# Editing a minibinder against a PTS EIIA type-4 domain

The target is a PTS EIIA type-4 domain-containing protein from Bacillota.

Target sequence: MLGIVVCTHSNFAAGIHDALTMIAGPQDDFEVMGFQTGEDMLEYSERLKAIAQRFEDRKQPYVFVVDLFGATPFNASAAALSAFDTTVISGVNLPLLLELVLQREHAQDIPALLETAVQSAKDSIQLVKMREMFNTKG

The site combines helical residues (Met41, Leu42, Glu46, Lys49, Thr72, Phe74, Asn75, Ala78, Ala79 and Ser82) with a loop formed by Phe69, Gly70 and Ala71.

Starting binder, 65 residues: SEEAREEAMEKIFELNAFMLELIEMLESGKDADGNPLSAEDRAELKKELREADEETQEVPKEFGL

Predicted complex (target, then binder):
């Protein structure tokens, strides 16, 4: 089963995990690691590498998911994972994580799962103008 | 645009490769020539790592992302 590691600024990882749990229930092989104010990037990266190493030791596939492309959680993850054959997805949202946790139990093609989850996450974002919403003819 | 995104990714990759080199020196305790790092060398490398991380964070803004 695909392991999932969510790395974000501050407590966002914990908050989005809580929201995921509300919708999909408790999840095994799902870890969160927020980057806190005043924390050293190198120490943070070492903690991330330890998580990745546990999945590597179990020969278990996994993915890192971060909040912002090019920000500290992304950069620390890239450094931590440099020796491993794995993937980082940026721009985490709740639909992304829902797709990953709901589909990982049945997935036979992990790269395809990740690509589909990224597309679903992008498609989930809708700009809805309230005037147009109420003008729909039934 | 796709061109802007690709250029941003290339620059982030280059900065991350540089950060990885700095991290490897800090972990090994040796510079690129194999010479031991002094305490001053380690402090400078940590400063460079922090600066590279900060520069990387600005790349998406530079490309309108």
């Amino acid at each position: 089963m695909l392991g999932i590691v969510v790395c974000t600024h501050s407590n966002f990882a914990a908050g989005i995990h809580d929201a995921l749990t509300m919708i999909a229930g408790p999840q095994d092989d799902f870890e969160v690691m927020g980057f806190q104010t005043g924390e050293d990037m190198l120490e943070y990266s070492e903690r991330l590498k330890a998580i990745a190493q546990r999945f590597e030791d179990r020969k278990q596939p996994y993915v890192f998911v971060v909040d912002l492309f090019g920000a500290t959680p992304f950069n620390a993850s890239a450094a931590a994972l440099s020796a491993f054959d794995t993937t980082v997805i940026s721009g985490v949202n709740l639909p992304l994580l829902l797709e990953l946790v709901l589909q990982r139990e049945h997935a036979q093609d992990i790269p395809a799962l990740l690509e589909t989850a990224v597309q679903s996450a992008k498609d989930s974002i809708q700009l809805v103008k309230m005037r147009e919403m109420f003008n729909t003819k039934g | 645009s796709e061109e802007a995104r690709e250029e941003a990714m290339e620059k982030i990759f280059e900065l991350n490769a540089f950060m990885l080199e700095l991290i490897e020196m800090l972990e090994s305790g040796k510079d690129a020539d194999g010479n031991p790092l002094s305490a001053e060398d380690r402090a400078e490398l940590k400063k460079e790592l922090r600066e590279a991380d900060e520069e990387t964070q600005e790349v998406p803004k530079e490309f309108g992302l």

All structures and outcomes here are computed predictions, with no experimental measurement behind them. Each design is compared with the baseline, the best design so far. Initially this is the starting binder, which the prediction cannot place reliably on the target.

## Design 1: L20W and I23L

What happens when the binder's first helix takes a bulky tryptophan at Leu20 and a leucine at Ile23?

Result: The design comes out behind in the prediction. Its placement is still uncertain, so contacts cannot explain the loss.

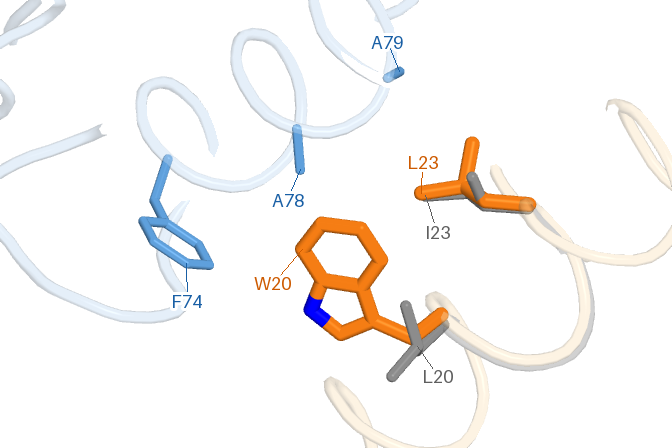
L20W and I23L near target Phe74, Ala78 and Ala79, with old side chains gray, new ones orange and target residues blue. The close-ups each come from a single predicted structure, whose polar contacts are dashed; a bond that most other predictions lack is treated as absent in the text.

## Design 2: D53E and P60V

How does the binder fare with a longer acid at Asp53 and valine replacing Pro60, both in its second helix?

Result: It falls behind the baseline. Neither version docks convincingly, and the two edits cannot be judged separately.

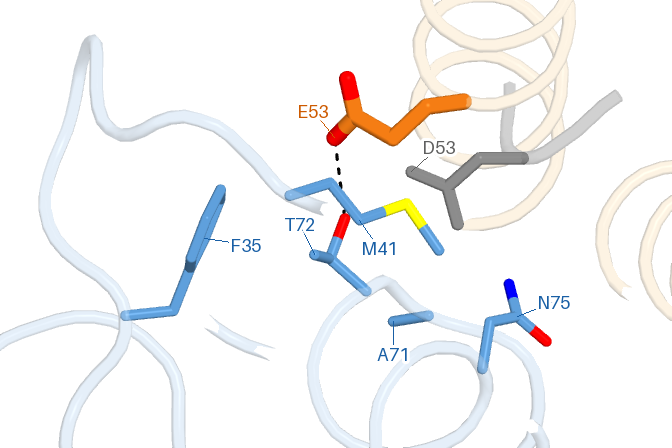
D53E with target Met41, Thr72 and Asn75.

## Design 3: D53W

What if binder Asp53 trades its charge for a large indole ring?

Result: The prediction puts this design behind, again without a dependable binding position to interpret.

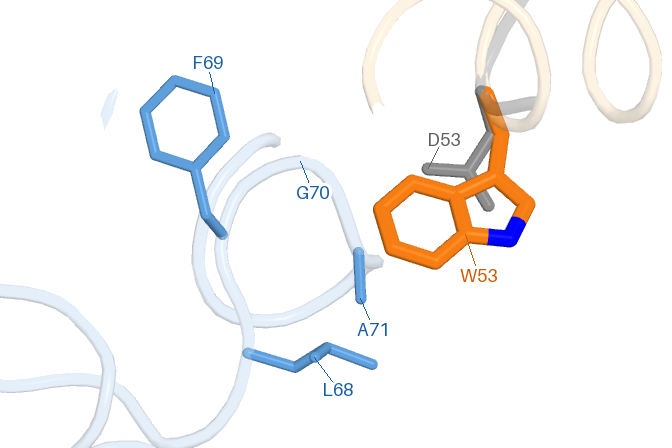
D53W near target Phe69, Gly70 and Ala71, with the old binder overlaid on the new pose.

## Design 4: L20M and L49M

What comes of replacing binder Leu20 and Leu49, one in each helix, with flexible methionine?

Result: The design comes out about level, and the baseline stays. Both positions remain hydrophobic, and docking remains unresolved.

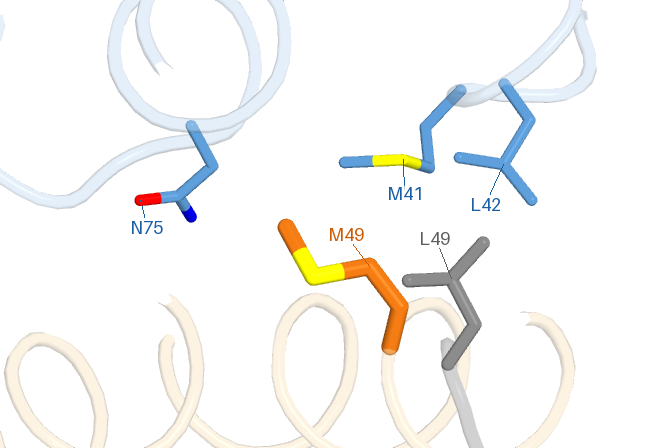
L49M with target Met41, Leu42 and Asn75.

## Design 5: N16Y and Q57H

How do rings fare in place of the binder's amides at Asn16, in the first helix, and Gln57, in the second?

Result: Together they come out behind. No trustworthy interface emerges to show which edit matters.

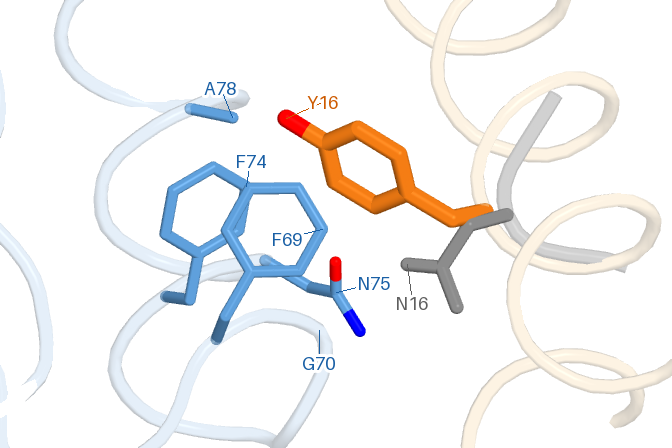
N16Y near target Phe69, Phe74 and Asn75, with the old binder overlaid on the new pose.

## Design 6: D53F

What does phenylalanine do in place of binder Asp53?

Result: Like tryptophan, it leaves the design behind the baseline, with no reliable contacts to say why.

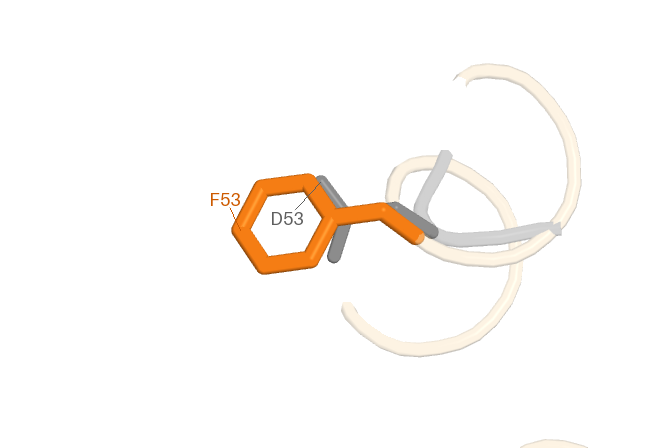
D53F, with no target residue near enough to draw.

## Design 7: M19R and L20M

What follows when the binder's first helix gains a positive charge at Met19 and a methionine at Leu20?

Result: This pair finishes behind, still without a settled placement. Arginine may be responsible, since L20M also appears in the level Design 4, but it is never tested alone.

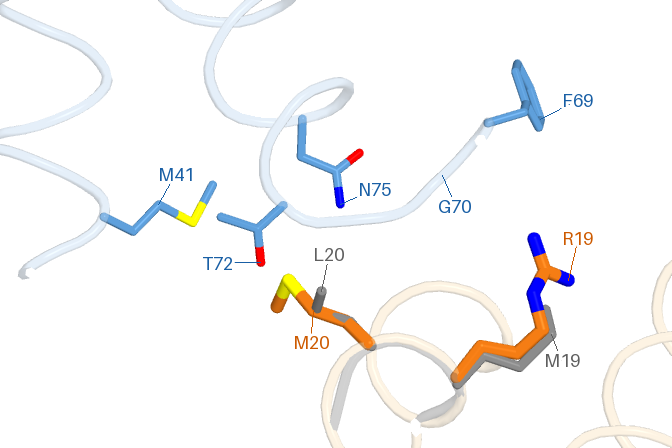
M19R and L20M near target Met41, Phe69 and Asn75, with the old binder overlaid on the new pose.

## Design 8: T56V

Binder Thr56, in the second helix, swaps its hydroxyl for a methyl group. What changes?

Result: The prediction is about level. Valine preserves threonine's branched shape, docking stays uncertain, and the starting binder remains the baseline.

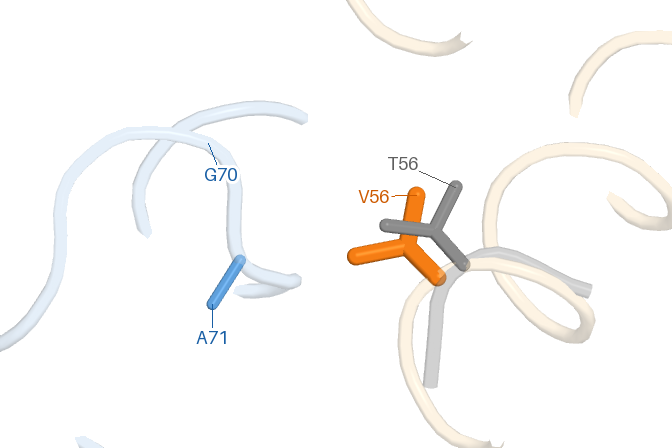
T56V near target Gly70 and Ala71, with the old binder overlaid on the new pose.

## Design 9: E27K

What does reversing the charge of Glu27, in the binder's first helix, do?

Result: The design comes out ahead, and E27K enters the baseline. The binder now has a confident predicted position, in which its Lys27 lies against target Glu46 and forms a salt bridge with it. The original glutamate would probably repel that acid. Target Lys49 is also close, but attraction to Glu46 seems to outweigh this like charge.

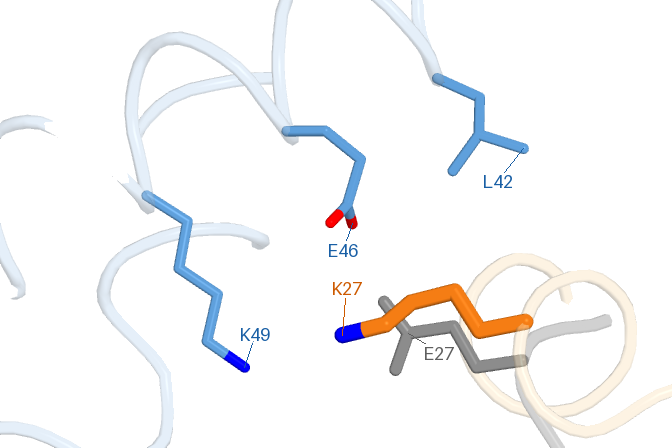
E27K with target Leu42, Glu46 and Lys49.

## Design 10: T56N

How does asparagine compare with threonine at binder position 56?

Result: It comes out far behind, and confident docking is lost. In the baseline, Thr56 rests against target Gly70 and Asn75. That spot may suit a compact, branched side chain better than a more polar amide.

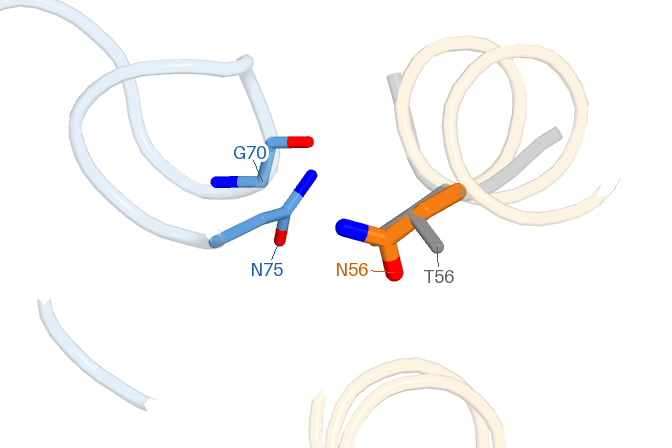
T56N near target Gly70 and Asn75, with the variant overlaid on the earlier pose.

## Design 11: M9Y

What if Met9, early in the binder's first helix, becomes aromatic tyrosine?

Result: The prediction places it behind. Both side chains touch target Phe69, so the contacts leave the difference unexplained. Flexible methionine may simply fit that ring better.

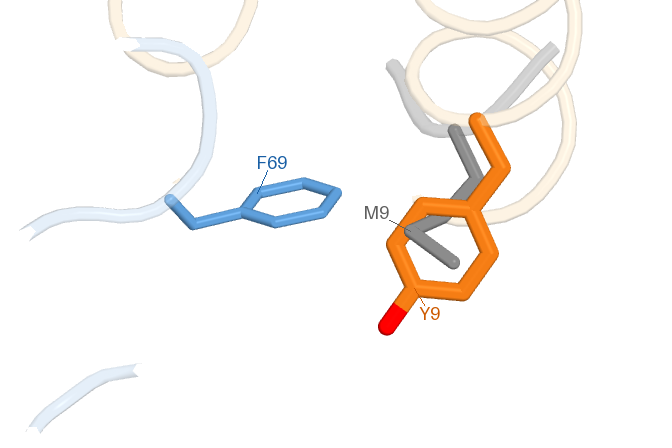
M9Y with target Phe69.

## Design 12: D53Q

How does a longer, neutral amide serve in place of binder Asp53?

Result: The design drops far behind and no longer docks reliably. In the baseline, Asp53 sits against target Met41 and Thr72 and hydrogen-bonds to Thr72 and Asn75. Those bonds probably need a short carboxylate, which would also fit the earlier losses with aromatic rings here.

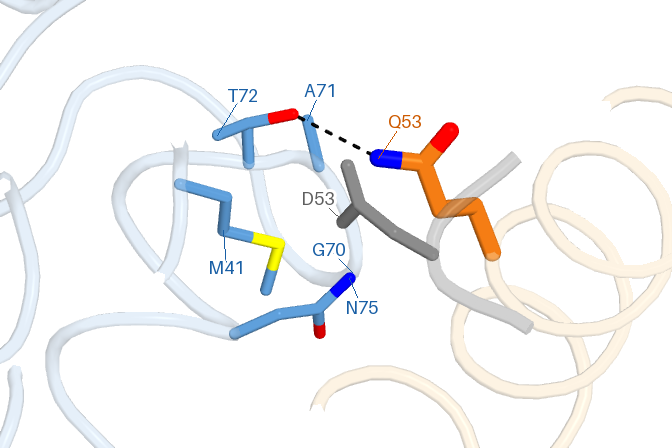
D53Q with target Met41, Thr72 and Asn75.

## Design 13: Q57A and K61R

What happens when the binder's second helix has Gln57 trimmed to alanine and Lys61 exchanged for arginine?

Result: The pair comes out ahead, and both edits join E27K in the baseline. Like glutamine, binder Ala57 touches target Ala71 and makes a backbone-to-backbone hydrogen bond with Gly70. Neither residue at binder position 61 holds a lasting target contact. Alanine may steady the helix, but the unchanged contacts do not explain the gain, and neither edit can be credited alone.

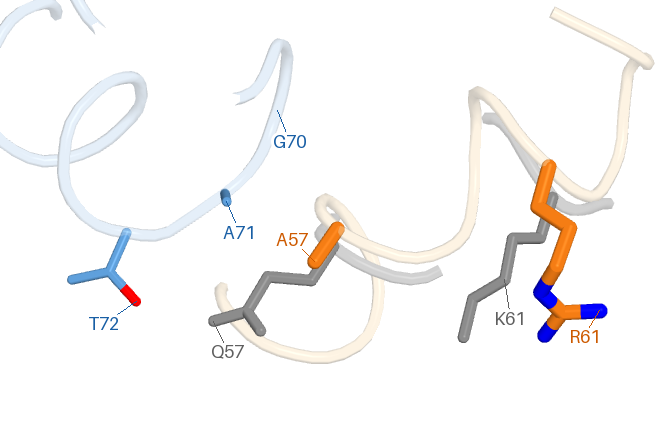
Q57A and K61R with target Gly70, Ala71 and Thr72.

## Design 14: L20G and D53E

What is the effect of removing the binder's Leu20 side chain while lengthening Asp53 by one carbon?

Result: This design lands far behind, with its placement now uncertain. Glycine cannot reproduce leucine's packing against target Ala79 and Ser82, and it tends to weaken helices. Glutamate keeps the charge but may overreach target Thr72 and Asn75. Either edit or both could be responsible.

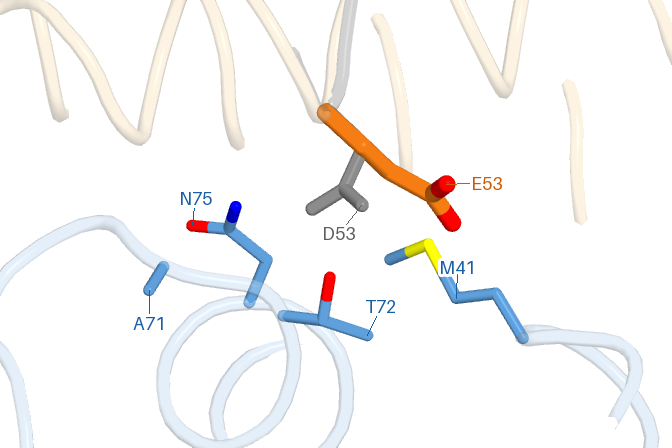
D53E near target Met41, Thr72 and Asn75, with the variant overlaid on the earlier pose.

## Design 15: T56F

What if binder Thr56 becomes a large, hydrophobic phenylalanine?

Result: Phenylalanine puts the design far behind, and the predicted docking becomes unreliable. The ring probably lacks room where threonine meets target Gly70 and Asn75. Shape may matter most here, since similarly shaped valine comes out level, though on a baseline with uncertain placement.

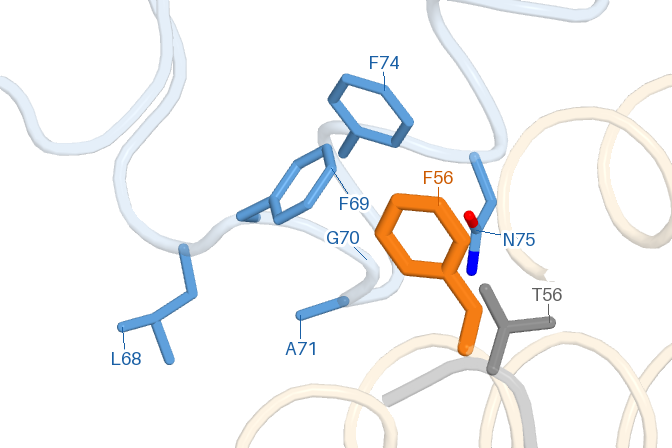
T56F near target Phe69, Gly70 and Asn75, with the variant overlaid on the earlier pose.

## Design 16: P60A

How does alanine perform in place of Pro60 in the binder's second helix?

Result: It comes out far ahead and is kept. Ala60 touches target Phe69, as proline does, and binder Leu65, in the terminal loop, now reaches that ring too. Proline cannot donate a backbone hydrogen bond, so replacing it may regularize the helix and bring the tail closer. Valine at this position, in Design 2, is no clean comparison because it comes with D53E.

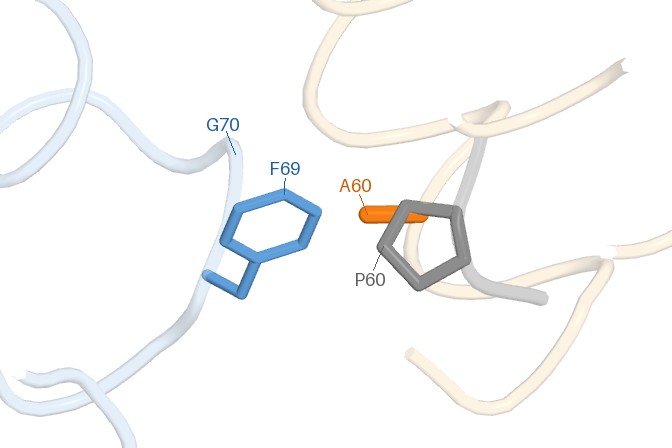
P60A with target Phe69 and Gly70.

## The overall best design

Design 16 carries E27K, Q57A, K61R and P60A. It comes out far ahead of the starting binder, with a confidently predicted interface.

Final sequence: SEEAREEAMEKIFELNAFMLELIEMLKSGKDADGNPLSAEDRAELKKELREADEETAEVAREFGL

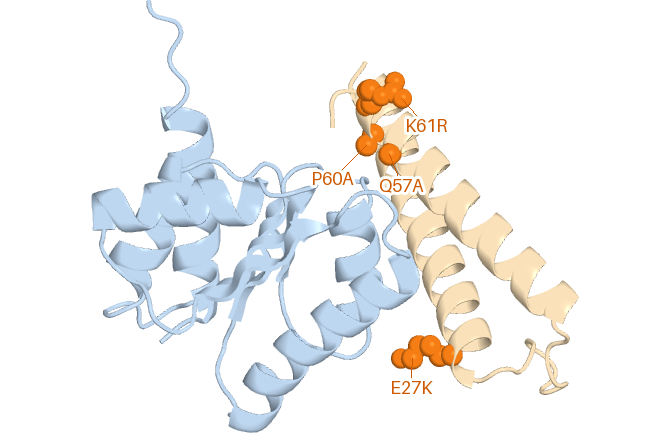
The final complex, with the target pale blue, the binder pale orange and the edited side chains as orange spheres.

## What this target wants from a binder

The predictions favor nonpolar side chains around target Phe69, supplied by binder Met9, Ile12, Ala60 and Leu65. Further packing comes from binder Leu20 on target Ala79 and Ser82, Ile23 and Lys27 on Leu42, Leu49 on Met41, and Met19 on Asn75. Several of these positions are never edited alone, so their preferences remain tentative.

Among polar contacts, the predictions favor a positive charge at binder position 27, facing target Glu46, and aspartate at 53, bonding to target Thr72 and Asn75. Binder Asn16 also hydrogen-bonds to Asn75. Beside the target loop, they favor compact side chains: threonine at binder position 56 and alanine at 60. Alanine at 57, whose backbone bonds to target Gly70, is supported only together with Arg61.

They disfavor glutamate at binder position 27, longer or aromatic replacements at 53, asparagine or phenylalanine at 56, tyrosine at 9 and proline at 60.